Design review of a minibinder against a bacterial alpha/beta hydrolase

Target sequence: MDQTIVIVPGIGNSGPDHWQSYWEAALPGAVRMAPASWDAPDLRDWMAALDEAVAQAATPPVLICHSLGCLLFAHWHAASTRVVRGVLLVAVPDPGGPRFPAVARAFANVPDGDFGGLPVLAIASSDDGYDPSGHGVAWASERGATPLLLGPRGHLNAEAGLAQWPEGRALFTAFAAGLRG

Starting binder sequence: KVLTEEEIKKEAKEKIRAAMVKNRPFISDENLKIVRTIAIKNLYPDYNFTDEELDELFNEVKKELEKEDKKKQ

Here is the predicted structure of the unmutated complex.
Amino acid sequence: MDQTIVIVPGIGNSGPDHWQSYWEAALPGAVRMAPASWDAPDLRDWMAALDEAVAQAATPPVLICHSLGCLLFAHWHAASTRVVRGVLLVAVPDPGGPRFPAVARAFANVPDGDFGGLPVLAIASSDDGYDPSGHGVAWASERGATPLLLGPRGHLNAEAGLAQWPEGRALFTAFAAGLRG
Amino acid sequence: KVLTEEEIKKEAKEKIRAAMVKNRPFISDENLKIVRTIAIKNLYPDYNFTDEELDELFNEVKKELEKEDKKKQ
């Protein structure tokens, strides 16, 4: 695979047991965005970190986003003219839900808009405590993403025990094979 | 180069086959079809594949692979 990849974690970063960390190690040329704080997320800082990671990519990258990182992507996309080849959104949280972290409230008010024909795959878990109503796939679909609801895989984080997540890697690879450029 | 409808469908079928061979140990045919439908439509944006056309190609590949698997038993 000749794709540049940017890893976009959620609040708290993705530790060594998170599938994003396994994928980052396995995918040649994958880089993780680098905000100033993972635990006190500042929207301006996170948007700048994502923008820098995309700007440094040798070719338009594919973004692999988890949780709060999915909302970050939507904010960044609404404000940016930079080109990406495609986006994987995993476990989009409900920003109005009871478990949405107060420290991330600035991320909740995503600007109106859609993804403008950009290929986006949105993978959700049927028992995600951060999205119990299924808001995330509906929200992503309304913006033009292809929604894909898996069965119960929790928040699709390290606690879900996915390790390398072969299922998700196969879904991503099948999706990425259709990306141009 | 302008591809004919038949050539576009042949290329799409080859891409579906490659994806199925690579990924079928890890994901269901249903989920693979969802993901490959968007991927193929993106690769051929001017052709306007219908979901029905893609279902047919997917099922053809699935049958072909099943035949091949039985021959290897």
């Amino acid at each position: 695979m000749d794709q540049t990849i940017v890893i976009v974690p959620g609040i708290g970063n993705s530790g060594p047991d998170h599938w994003q960390s396994y994928w980052e190690a396995a995918l040649p040329g994958a880089v993780r965005m680098a905000p100033a704080s993972w635990d006190a997320p500042d929207l301006r800082d996170w948007m700048a970190a994502l923008d820098e990671a995309v700007a440094q990519a040798a070719t338009p990258p594919v973004l692999i986003c988890h949780s709060l990182g999915c909302l970050l992507f939507a904010h960044w996309h609404a404000a940016s003219t930079r080109v990406v080849r495609g986006v994987l959104l995993v476990a989009v949280p409900d920003p109005g839900g009871p478990r949405f972290p107060a420290v991330a409230r600035a991320f909740a008010n995503v600007p109106d808009g859609d993804f403008g024909g950009l290929p986006v795959l949105a993978i959700a878990s049927s028992d995600d405590g951060y999205d119990p109503s299924g808001h995330g796939v509906a929200w992503a679909s309304e913006r033009g993403a292809t929604p894909l609801l898996l069965g119960p895989r929790g928040h699709l984080n390290a606690e879900a025990g996915l390790a390398q997540w072969p299922e998700g890697r196969a879904l991503f690879t099948a999706f990425a094979a259709g990306l141009r450029g | 180069k302008v591809l004919t409808e038949e050539e576009i469908k042949k290329e799409a079928k080859e891409k579906i086959r490659a994806a199925m061979v690579k990924n079928r140990p890890f994901i269901s045919d249903e989920n693979l079809k969802i993901v490959r439908t968007i991927a193929i439509k993106n690769l051929y944006p001017d052709y306007n594949f219908t979901d029905e056309e893609l279902d047919e190609l997917f099922n053809e590949v699935k049958k072909e692979l099943e035949k091949e698997d039985k021959k290897k038993q």

The 73-residue starting binder lay against a target helix and the strands beside it. Binder N23, in helix 1, and loop residues F26 and I27 gathered around target A170. From binder helix 2, N31 met target L148, V35 sat against L121, A174 and F175, and I38 reached T146 and F175. Binder R36 and N42 hydrogen-bonded to the target backbone, N42 at G178 and R180. All structures and binding outcomes here were computed, not measured.

Each candidate was compared with the baseline, the best design up to that point. Mutations always refer to the binder.

Candidate 1. With N23→L, the binder was predicted to rank above the starting design. Asparagine had touched only target A170, whereas leucine also covered T173 and A174. A nonpolar side chain probably suited this face of the target helix, although binder N42 lost its hydrogen bond to target G178. L23 entered the baseline.

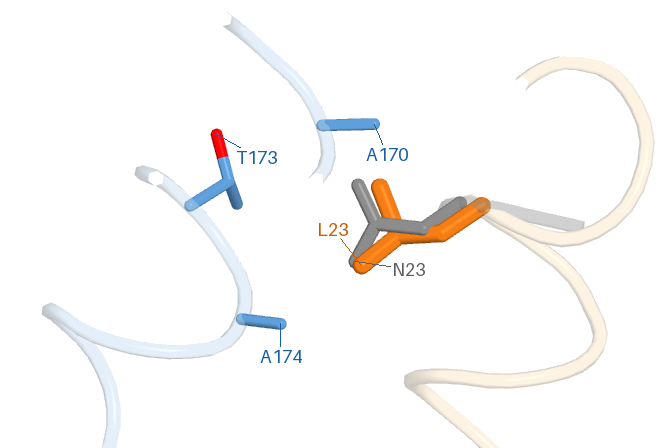
N23→L beside target A170, T173 and A174, with the old side chain gray, the new one orange and target residues blue. Only one of the repeated predictions is pictured each time, with dashes for its possible hydrogen bonds; only those that persist from model to model count as bonds in the text.

Candidate 2. When V35→R was applied, predicted binding fell sharply. Valine had nestled against target L121, A174 and F175, and with arginine no reliable bound arrangement emerged. A long, charged side chain was probably hard to bury in this hydrophobic spot.

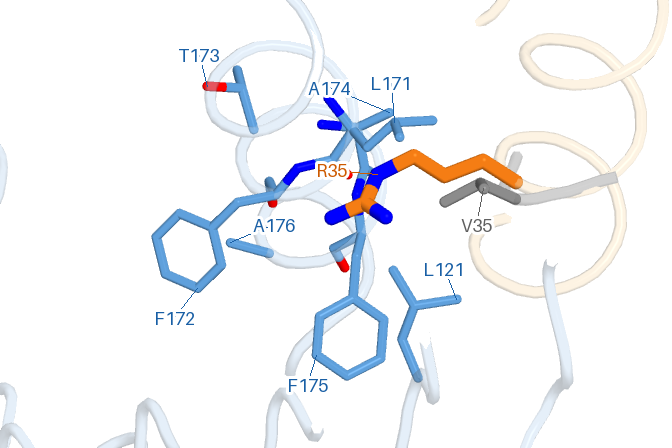
V35→R laid onto the baseline pose, near target L121, A174 and F175.

Candidate 3. For predicted binding, L43→R was neutral. Leucine had rested on target G178, while arginine only grazed A177 through R180, and binder N42 picked up target P119. This peripheral position seemed to contribute little, and L43 stayed.

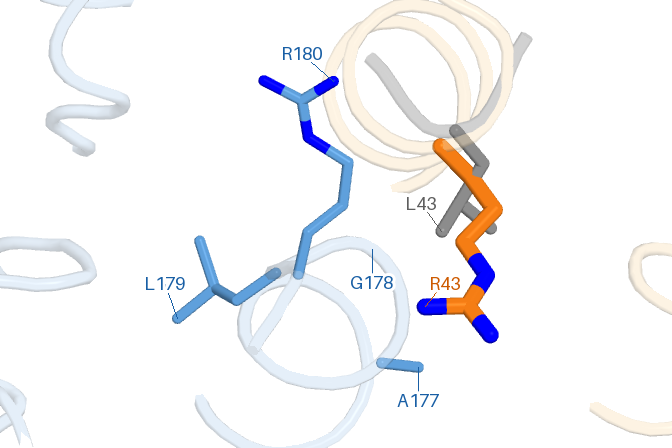
L43→R near target A177, G178, L179 and R180.

Candidate 4. With V35→M, the binder ranked far below the baseline in the predictions. Methionine kept valine's partners and added target L171, but binder R36 lost both its packing and its hydrogen bond at target A174. The longer side chain may have pushed helix 2 out of place, so hydrophobicity alone was evidently insufficient.

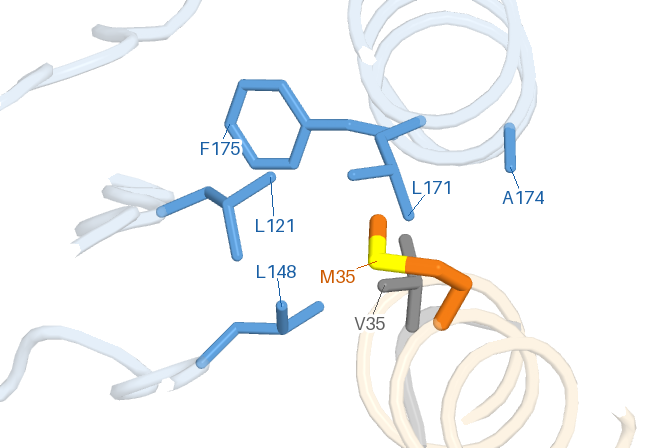
V35→M among target L121, L171, A174 and F175.

Candidate 5. When R36→M and I38→F were applied together, predicted binding went up. Methionine still lay against target A174, without arginine's hydrogen bond. Isoleucine had by now only skimmed target T146, whereas phenylalanine packed against P119, T146 and F175, and binder N42 regained its bond to target G178. The ring plausibly filled this largely nonpolar patch better, but neither mutation was tested alone. Both were carried forward.

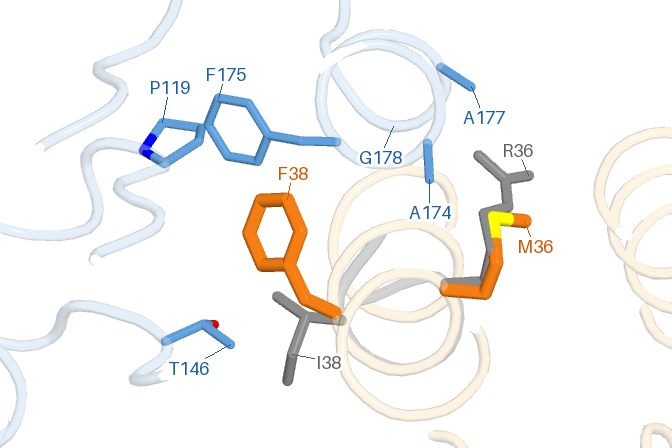
R36→M and I38→F with target P119, T146, A174 and F175.

Candidate 6. As far as modelled binding went, A39→L was strongly detrimental. Alanine, in helix 2, had made only faint contact with target A174 and G178. Leucine pressed on A177 and G178, while binder L23 lost target T173 and binder M36 lost A174. The extra bulk probably propped the helices apart.

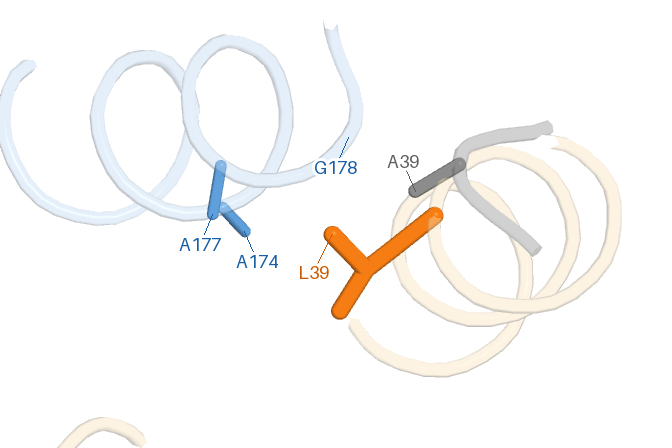
A39→L facing target A174, A177 and G178.

Candidate 7. With F26→L and L32→A, the binder was expected to rank below the baseline. Leucine at 26 kept the ring's partners, target P166 and A170, but alanine at 32 gave up a light touch on A174. Binder L23, I27 and V35 also lost target T173, A170 and L121, respectively. Shrinking two side chains may have loosened the fit, though the blame could not be divided.

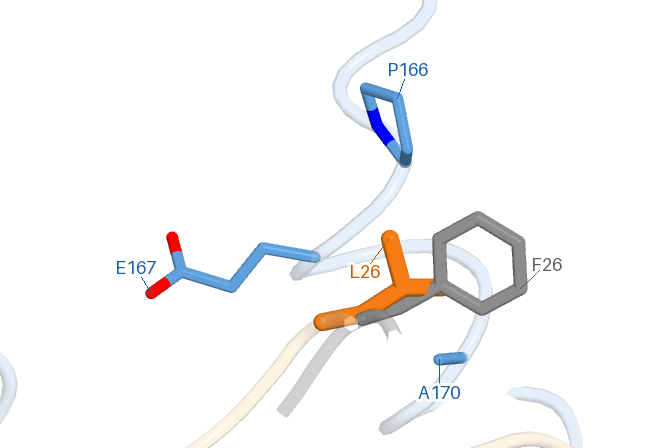
F26→L near target P166, E167 and A170.

Candidate 8. When M36→L was applied, computed binding went down. Methionine had packed against target A174, which leucine only brushed. The shorter, branched side chain probably reached that surface less easily, and M36 stayed.

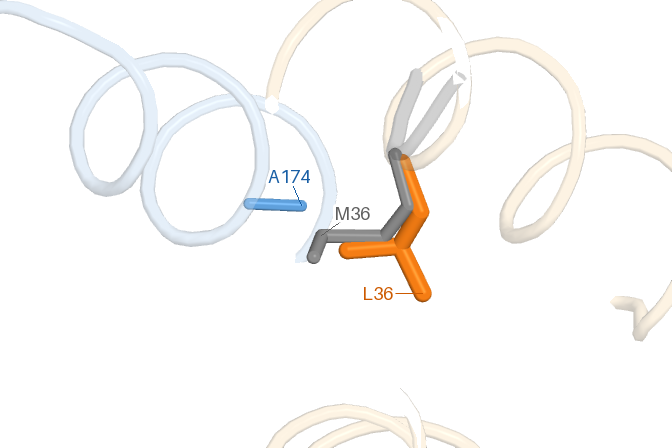
M36→L next to target A174.

Candidate 9. For predicted binding, L32→H with F38→Y was highly detrimental. Histidine, like leucine, scarcely met target A174. Tyrosine kept the contacts with target P119, T146 and F175 and added a hydrogen bond to the V120 backbone, while binder N42 lost its bond to target G178. This exchange did not explain so large a drop, and either mutation could have been responsible.

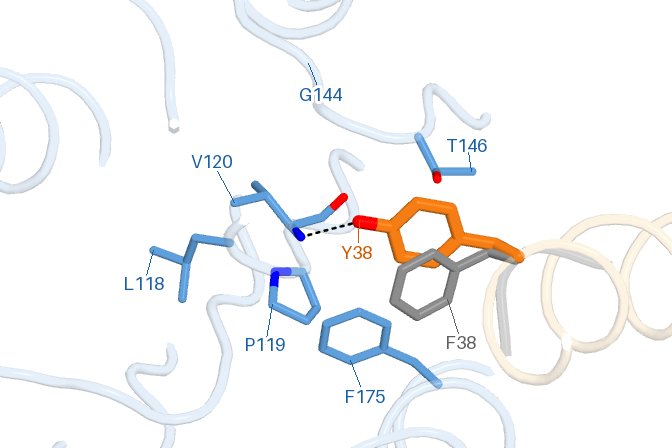
F38→Y with target P119, V120, T146 and F175.

Candidate 10. With L23→V, the binder was predicted to rank alongside the baseline. Valine held target A170 and T173 but no longer reached A174, which suggested that this last contact was dispensable. L23 was retained.

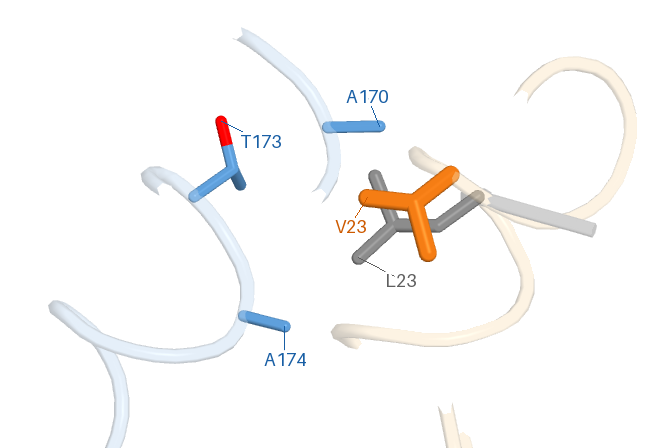
L23→V beside target A170, T173 and A174.

Candidate 11. When I34→N and F38→V were applied, predicted binding declined. Isoleucine had skimmed the target strand at T146, P147 and L148, and asparagine found no lasting contact. Valine at 38 kept T146 but lost P119 and F175, and binder N42 lost its bonds to target G178 and R180. Thinner packing along helix 2 was a plausible cause, with neither mutation isolated.

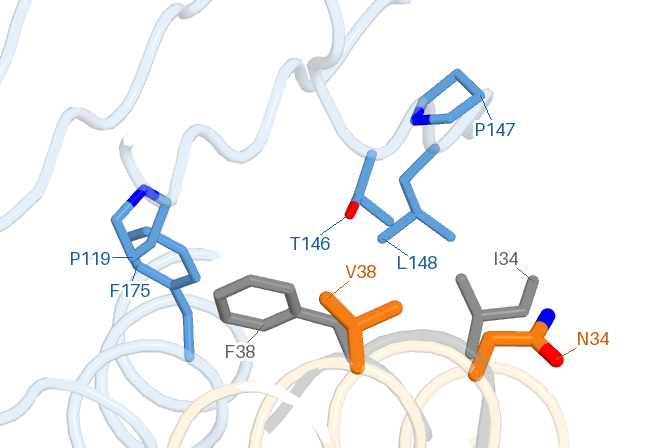
I34→N and F38→V near target P119, T146, P147, L148 and F175.

Candidate 12. In terms of expected binding, A39→I was severely detrimental. Isoleucine turned alanine's light contacts with target A174 and G178 into packing, but binder V35 lost target L121 and binder M36 lost A174. As with leucine, a local gain seemed to unseat the neighbors.

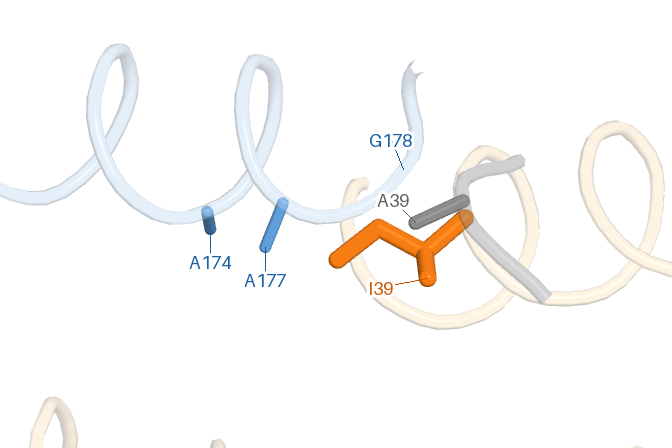
A39→I facing target A174, A177 and G178.

Candidate 13. With L23→H and I34→H, the binder ranked above the baseline in the predictions. H23 kept target A170 and T173 and let go of A174. Where isoleucine had only grazed the target strand, H34 packed against T146 and L148 and hydrogen-bonded to the P147 backbone. A ring able to both pack and bond plausibly suited this strand, although the gain could be credited only to the pair. Both joined the baseline.

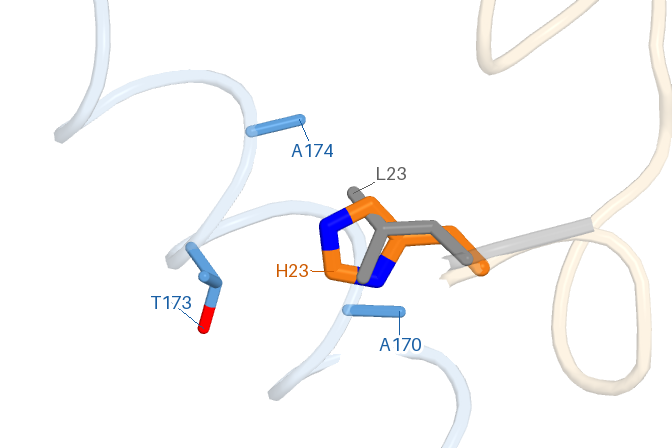
L23→H beside target A170, T173 and A174.

Candidate 14. When V35→W was applied, modelled binding dropped steeply. Valine's fit against target L121, A174 and F175 gave way to no dependable placement of the binder. Like arginine and methionine, tryptophan was probably too large for the space.

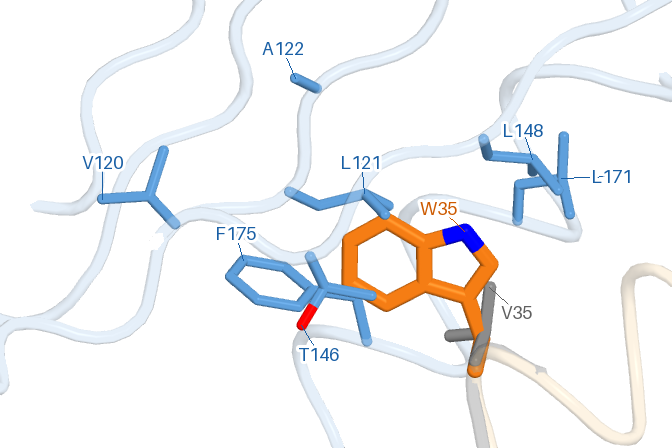
V35→W laid onto the baseline pose, near target L121, L171 and F175.

Candidate 15. For computed binding, A39→K was very detrimental. Alanine had sat lightly against target A174, F175 and G178, and with lysine the bound arrangement became uncertain. The gap seemed too tight for a longer side chain, and burying a charge may have added to the cost.

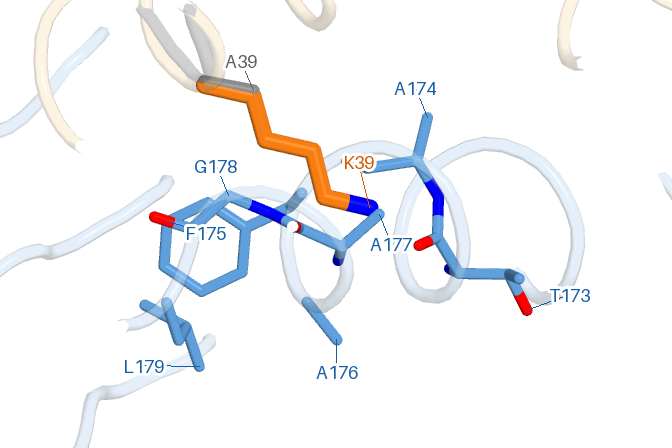
A39→K laid onto the baseline pose, near target A174, F175 and G178.

Candidate 16. With A39→I and N42→K, the binder was predicted to rank below the baseline. Isoleucine packed against target F175 and G178, which alanine had only brushed. Lysine bonded to the target G117 backbone, and the bonds from position 42 to G178 and R180 disappeared. Binder H23 gained target A174, and H34 traded packing on T146 for a hydrogen bond. The drop was milder than for A39→I alone, but the baseline had changed, so lysine could not be credited. Both mutations were discarded.

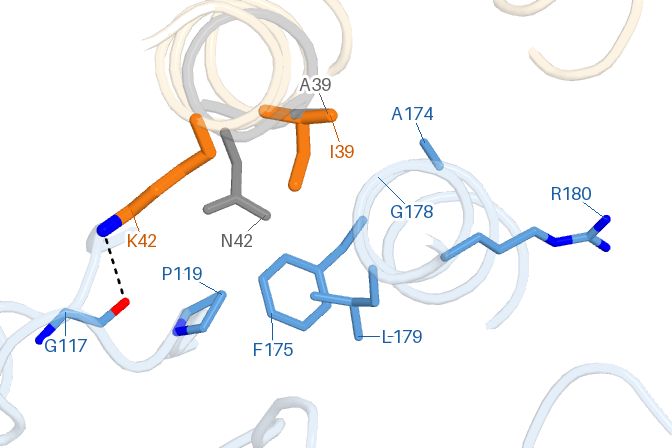
A39→I and N42→K with target G117, F175, G178 and R180.

The best design was candidate 13, which differed from the start by N23→H, I34→H, R36→M and I38→F. It was predicted to rank far above the starting binder, with a confidently modelled interface.

Final binder sequence: KVLTEEEIKKEAKEKIRAAMVKHRPFISDENLKHVMTFAIKNLYPDYNFTDEELDELFNEVKKELEKEDKKKQ

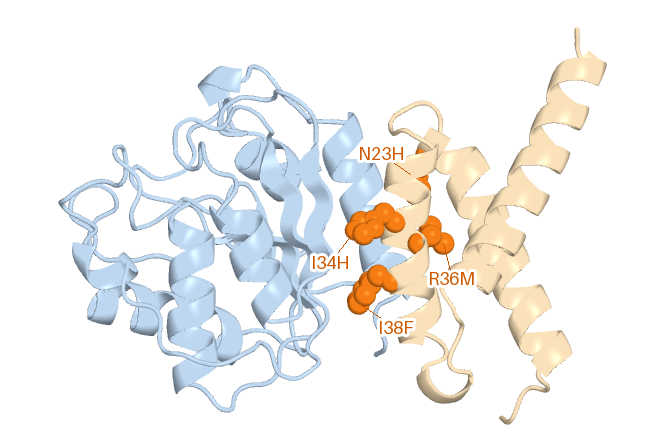
The final complex, with the target pale blue, the binder pale orange and side chains that differ from the start as orange spheres.

Overall, the predictions favored a close fit at the center of helix 2: binder V35 against target L121, A174 and F175, and a small A39 opposite A174 and G178. Every enlargement tried at either position fared worse, even when it added contacts. Rings were favored on the flanks, though each arrived with a second mutation: binder F38 on target P119 and F175, and binder H34 on the T146–L148 strand. Methionine was preferred to leucine at 36, despite making no firm contact in the final model.

Binder position 23 accepted leucine, valine or histidine over target A170 and T173, and position 43 tolerated arginine. The best design also kept F26 and I27 around target A170, N31 on L148, and N42 bonded to the backbone at G178 and R180. The predictions argued against adding bulk or charge at 35 and 39, and against the paired mutations that shrank 26 and 32, shrank 38 alongside N34, or combined H32 with Y38.